Designing an antibody Fv against a DUF2190 family protein

Target, a DUF2190 family protein from Eubacteriales: MNYNQIGDVTATFRTSGNVLVGDLVSLKENSTVQSAAADEEIIGVCVSKNGIYAGVQVRGGVTVACADSALKVGYRQLKAAADNKIALGTAGAYHLVVSVDTAAETAMVLL

Starting antibody: VH: EVQLVESGGGLVQPKGSLKLSCAASGFTLANNVMNWVRQAPGKGLEWVARILVKEMNYVTYYADSVKDRFTISRDDSQSMLYLQMNNLKTEDTAMYYCVRGSGDYWGQGTSVTVSS VL: DIQMTQSPASLSASVGETVTITCRASGNVDKYLAWFQQKQGKSPQLLVYNVNTLEDGVPSRFSGSGSGTQYSLKINSLQPEDFGSYYCQHHYSSPYTFGGGTKLEIK

Structure prediction before any mutation:
């Protein structure tokens, strides 16, 4: 089952640094996102760029790379890891992990 | 049964090029992250390159020692993994292994010798 | 980049002994750590993944442990077939580096 683009909500943010389409992003400051560094809270995924502005999907399903091969389905606290991956965190918002594919090293997550 | 069979190794001169192939069978290549790992004679293992699946836009990663010279690629419809090696150096001499995921299956390797 | 420092580089032990090989990561690898065995002239084989999960067919005398930056492979009651080289590898981030290896010789 594919959850991509189901209930997607996108908002425009200013970028700090070189944010790329496909990046997990975090808030750096008011209305400004950056590519999420390891351990940062994930607020969305960059889906478009126009100059210093990025379209960021903040709701809906995304398929993301997963650093934790033991990640399980259900509501989990997630953080960014290196290489544009998600990992289990110990704090922050819960996200619904819909599926995990250990062979592809991906997870489907509802933001 | 899962099999990974590397080919395309051989003797090549410095600054030359070589393309390695890995034929996958017994599993669906398209569903798996894939790697190349090498081992110089008498030395340890060195990770070379990694390629993600289609859902992750086939993003690639490289060791610094091969970046901009080597290109990992895949043809999921043919169940093939490739390593294009350009501008070869003597330090690229090694056995090259095709490796599935986090290393649950390895091929037998193909030998590359870079020498004048 | 995360470097893996593996020790010892070589180790001799008798059949029946228990040995421990260690890997120290230069940064947190958050339990994305595997151990491989390579016998002379053969491809490496996965022994342990996710720190402490044994691959199918691996004898229970092998065990892994650790967290954060410190990880260990323990081999209880060494057998003659355990002779060979052992490598750790993290799978946390690029570059996905291996430890330098440990050559285990059975005396």

H: and L: mark the antibody's heavy and light chains, each numbered sequentially; unprefixed residues are the target's. The site includes Ala103, Ala104 and Glu105, the strand around Thr63 and Ala65, and the stretches Ala67 to Ser69 and Asp83 to Lys85. All structures and binding effects here are computed, not measured. Each round modifies the parent sequence, the best design so far.

1. Problem: Does predicted binding survive leucine in place of H:Asn32 intact? Solution: No, it weakens greatly. The asparagine only grazes Ala103, yet the variant has no reliable binding pose. So slight a contact does not explain the loss; asparagine may help shape CDR-H1.

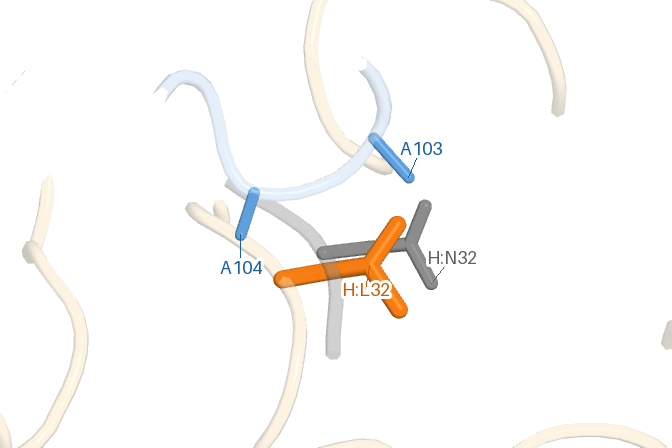
Leucine in place of H:Asn32 near Ala103 and Ala104, with the old side chain gray, the new one orange and target residues blue. Throughout, dashed lines are the polar contacts of just the one model drawn; the discussion ignores those that don't recur across predictions.

2. Problem: Assume proline is introduced in place of L:Ser93. Is binding predicted to drop? Solution: Yes, steeply. Serine hardly reaches Ala82 and Asp83, but its neighbours L:Tyr92 and L:Ser94 make backbone hydrogen bonds to Lys85 and Asp83. No convincing pose emerges, perhaps because proline's ring distorts that backbone.

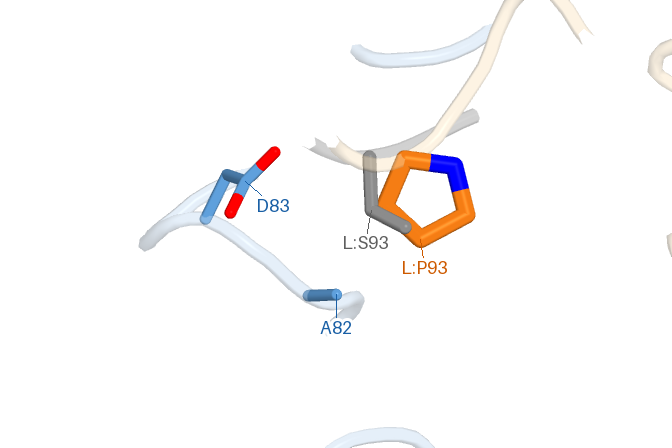
Proline in place of L:Ser93, near Ala82 and Asp83.

3. Problem: Is it true that lysine in place of L:Tyr32 leaves predicted binding unaffected? Solution: No, it falls sharply. Tyrosine lies against Ala67 and Asp68 and hydrogen-bonds to the latter. Lysine could in principle pair with Asp68, but the variant cannot be placed reliably, suggesting that the flat ring matters.

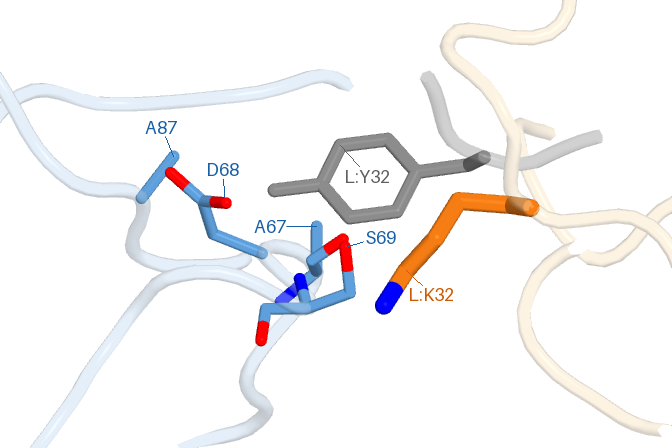
Lysine in place of L:Tyr32, with Ala67, Asp68, Ser69 and Ala87.

4. Problem: Tighter or looser binding after isoleucine in place of H:Val33 and threonine in place of H:Val53? Solution: Much looser, by prediction. Both valines rest on Ala104, and H:Val33 also meets Glu105 and bonds backbone to backbone with Ala103. The variant has no dependable pose. Added bulk, added polarity or both could be responsible.

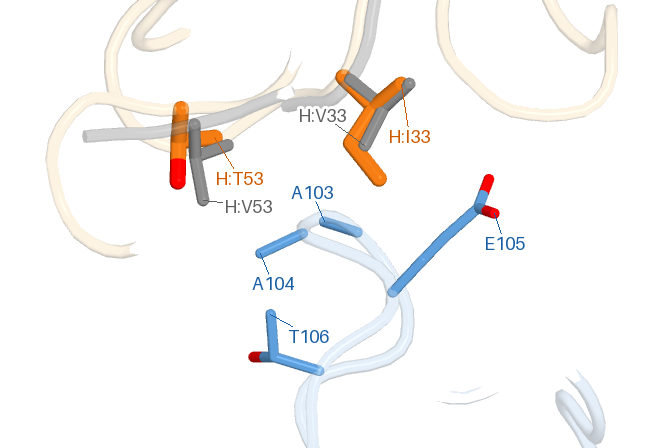
Isoleucine in place of H:Val33 and threonine in place of H:Val53, laid onto the earlier pose beside Ala103 to Thr106.

5. Problem: If we put aspartate in place of H:Gly101, do we lose predicted affinity? Solution: Yes, a great deal. Glycine just brushes Glu105, and aspartate yields no trustworthy pose. It plausibly crowds this spot and sets one negative charge against another.

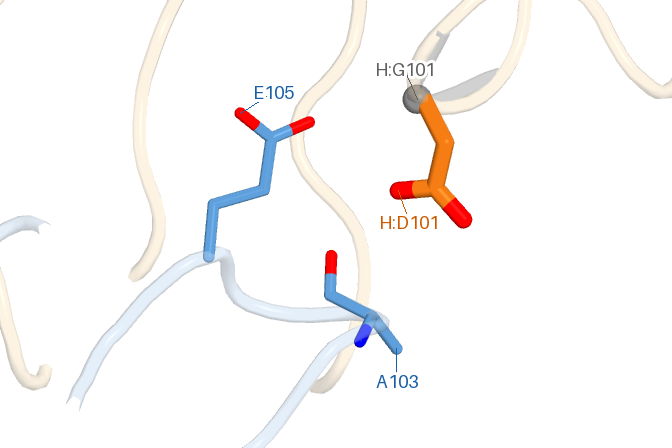
Aspartate in place of H:Gly101, laid onto the earlier pose near Ala103 and Glu105.

6. Problem: Would you expect glycine in place of H:Glu55 to loosen the binder's hold? Solution: No, the modelled hold tightens greatly. Glutamate scarcely touches Thr63, and glycine only skims Val45, Val62 and Thr63. The gains lie elsewhere: H:Leu52 packs against Ala65, H:Val59 meets Gly22, and H:Tyr61 hydrogen-bonds to Asn84. A smaller, more flexible residue may let CDR-H2 settle closer. This becomes the parent sequence.

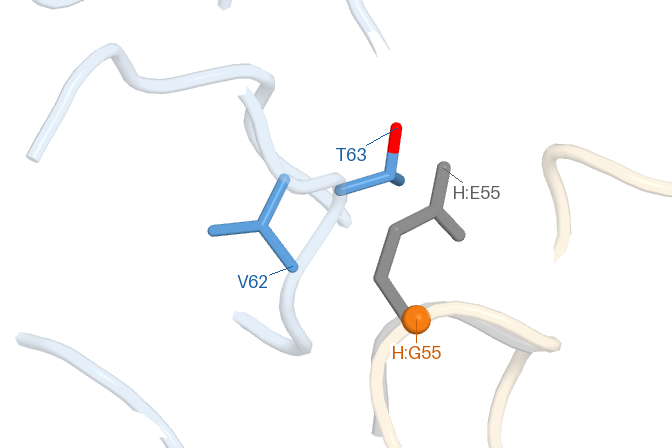
Glycine in place of H:Glu55 near Val62 and Thr63, with the old binder laid onto the new pose.

7. Problem: Does predicted binding come through leucine in place of L:Ser94 intact? Solution: No, it is far weaker. Leucine keeps the backbone hydrogen bond to Asp83 and adds packing there. However, H:Tyr61 loses its packing and hydrogen bond with Asp83, and H:Asn57 its bond to Val21. The larger side chain seems to displace the heavy chain.

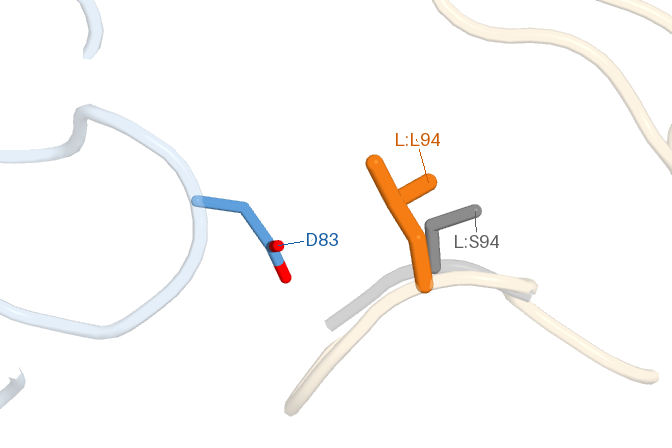
Leucine in place of L:Ser94, beside Asp83.

8. Problem: Assume phenylalanine stands in place of L:Tyr49. Is binding predicted to drop? Solution: No, it stays about level. Either ring makes only glancing contact with Thr102, so the hydroxyl appears dispensable. The parent sequence keeps tyrosine.

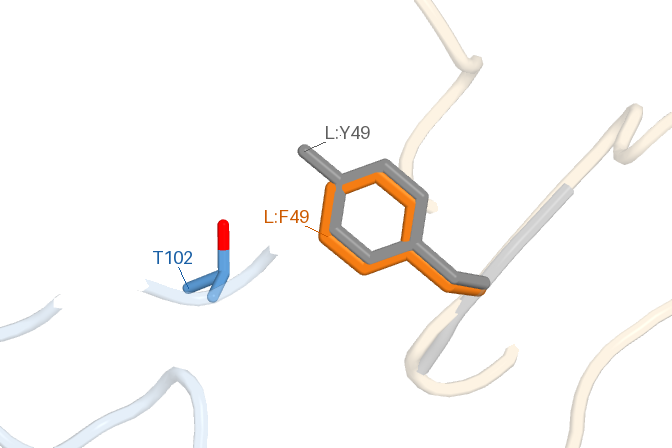
Phenylalanine in place of L:Tyr49, near Thr102.

9. Problem: Is it true that lysine in place of H:Ser102 has no effect on predicted binding? Solution: No, binding rises. Lysine gives up one of serine's hydrogen bonds to Ala103 but keeps the backbone one, along with packing on Ala103 and Glu105. It also reaches Thr102, as L:Tyr49 now does, while H:Asp104 slips off Ala103. Length and positive charge may both suit this acidic neighbourhood. The replacement is carried forward.

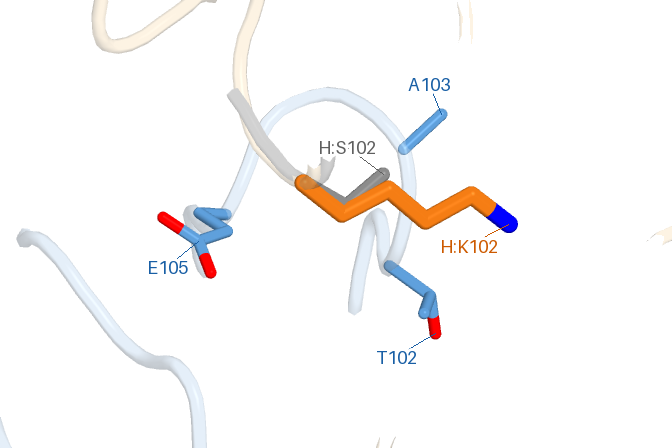
Lysine in place of H:Ser102, with Thr102, Ala103 and Glu105.

10. Problem: Tighter or looser after isoleucine in place of H:Arg100 and alanine in place of H:Gly101? Solution: Far looser, in the prediction. Isoleucine, like arginine, barely meets the target, while alanine presses on Ala104 and Glu105, which glycine only brushes. H:Asp104 regains Ala103, and L:Asn50 loses packing on Ser69. These contacts do not clearly explain the fall, and neither replacement can be blamed alone.

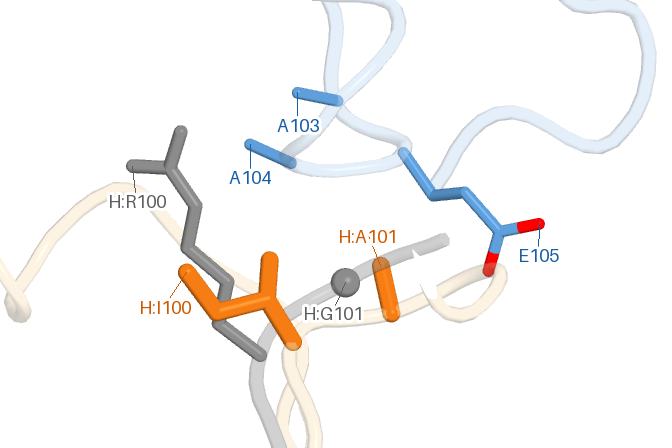
Isoleucine in place of H:Arg100 and alanine in place of H:Gly101, with Ala103, Ala104 and Glu105.

11. Problem: If we put asparagine in place of H:Lys102, do we lose predicted affinity? Solution: Yes, it falls. Asparagine retains the Ala103 and Glu105 contacts and trades packing on Thr102 for a hydrogen bond to its backbone; H:Asp104 again meets Ala103. Like serine, asparagine is short and neutral, which supports the inference that lysine's reach or charge helps.

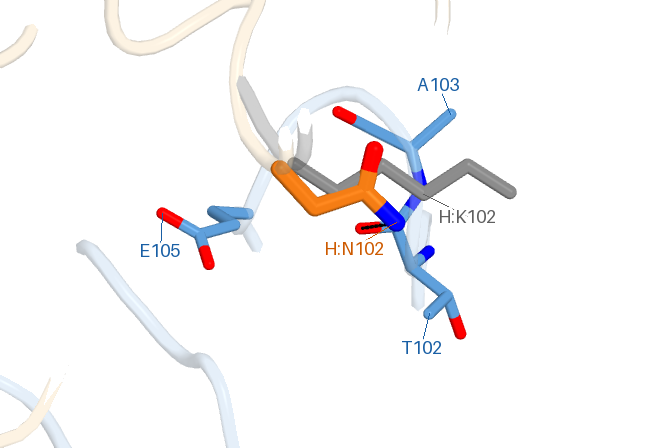
Asparagine in place of H:Lys102, with Thr102, Ala103 and Glu105.

12. Problem: Would you expect serine in place of both H:Asp104 and L:Tyr49 to loosen the hold? Solution: No, it is predicted to tighten. H:Ser104 packs against Ala103 and hydrogen-bonds to its backbone, where aspartate hardly touches. L:Ser49 exchanges the ring's contact with Thr102 for a hydrogen bond to Ser69. H:Arg100 now rests on Ala103, H:Val33 takes over Ala65 from H:Leu52, and H:Arg50 comes near the like-charged Lys85. H:Lys102 loses Thr102 and its backbone bond to Ala103. Smaller side chains may allow a closer fit, though their separate contributions are unknown. Both join the parent sequence.

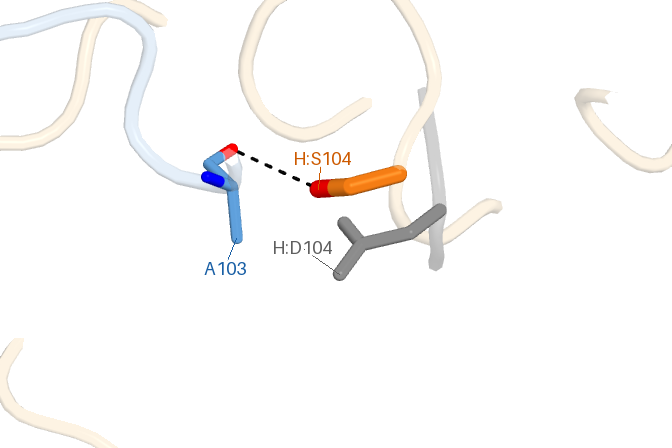
Serine in place of H:Asp104, beside Ala103.

13. Problem: Does predicted binding survive phenylalanine in place of H:Arg50 intact? Solution: No, it weakens severely. The ring lies against Asp83 and Lys85 and removes the charge clash with Lys85, but the salt bridge to Glu105 goes too. L:Ser94 gains a hydrogen bond to Asp83, whereas H:Lys102 loses its bonds to Ser69 and Glu105, and L:Ser49 its bond to Ser69. The salt bridge probably outweighs the repulsion.

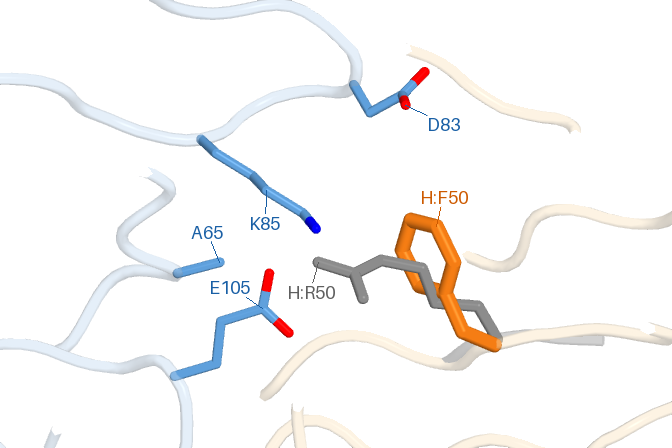
Phenylalanine in place of H:Arg50, with Ala65, Asp83, Lys85 and Glu105.

14. Problem: Assume asparagine is introduced in place of H:Arg100. Is binding predicted to drop? Solution: Yes, it drops. Packing on Ala103 gives way to a hydrogen bond to its backbone, and H:Arg50 moves clear of Lys85. H:Lys102 returns to Thr102 and Ala103, abandoning its bonds to Ala67 and Ser69. Arginine may help hold CDR-H3 in the more favorable arrangement.

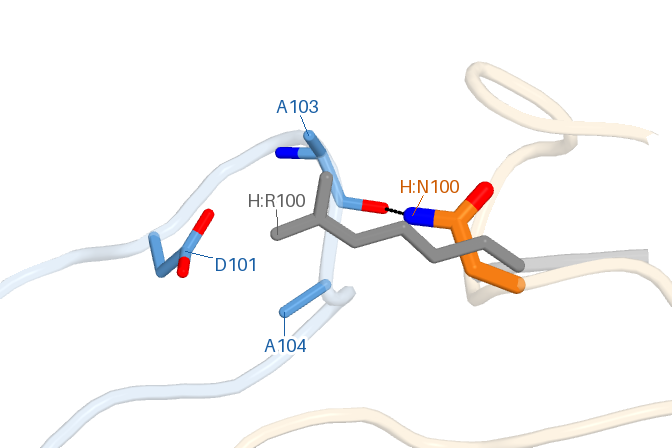
Asparagine in place of H:Arg100, with Asp101, Ala103 and Ala104.

15. Problem: Is it true that threonine in place of L:Ser93 leaves predicted binding unaffected? Solution: Yes, essentially. Threonine hydrogen-bonds to Asp83, which serine only grazes, without a clear benefit. Unlike proline, it presumably preserves the backbone. The parent sequence keeps serine.

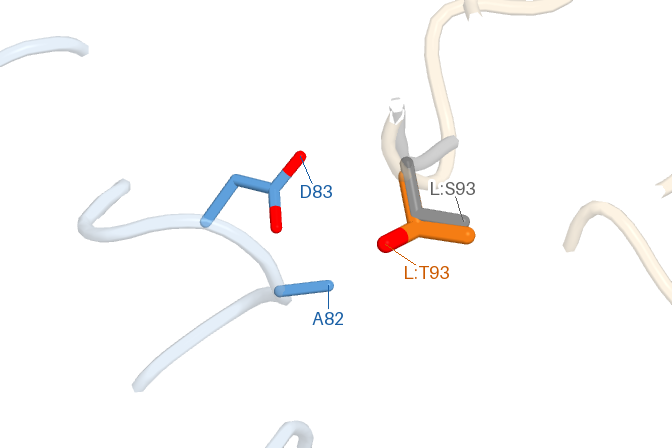
Threonine in place of L:Ser93, near Ala82 and Asp83.

The best design comes from round 12 and carries H:Gly55, H:Lys102, H:Ser104 and L:Ser49. Its interface is modelled with confidence, and it is predicted to bind far better than the starting antibody.

Final sequence: VH: EVQLVESGGGLVQPKGSLKLSCAASGFTLANNVMNWVRQAPGKGLEWVARILVKGMNYVTYYADSVKDRFTISRDDSQSMLYLQMNNLKTEDTAMYYCVRGKGSYWGQGTSVTVSS VL: DIQMTQSPASLSASVGETVTITCRASGNVDKYLAWFQQKQGKSPQLLVSNVNTLEDGVPSRFSGSGSGTQYSLKINSLQPEDFGSYYCQHHYSSPYTFGGGTKLEIK

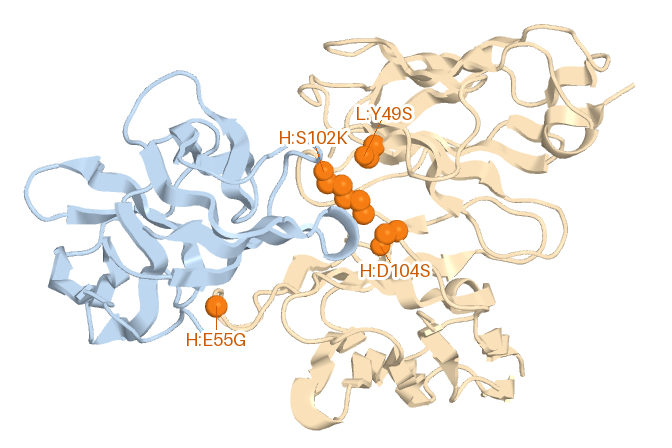
The final complex, with the target pale blue, the binder pale orange and side chains that differ from the start as orange spheres.

The predictions favor positive charge facing the region around Glu105: H:Arg50 for the salt bridge, with long, basic H:Arg100 and H:Lys102 flanking H:Gly101. Ala65 and Ala103 to Glu105 take compact packing and backbone hydrogen bonds, from H:Val33, H:Asn32 and H:Ser104. Ala67 suits the ring of L:Tyr32, and Ser69 polar partners such as L:Ser49 and L:Asn50. Asp83 to Lys85 is held by H:Tyr61, L:Tyr96 and the CDR-L3 backbone, with small polar residues at L:93 and L:94. Glycine is preferred to glutamate at H:55.

The predictions disfavor acid at H:101, proline at L:93, leucine at H:32 or L:94, lysine at L:32, the paired changes to H:Val33 and H:Val53, and trading the salt bridge for packing. A new contact is of little value when it costs established ones elsewhere.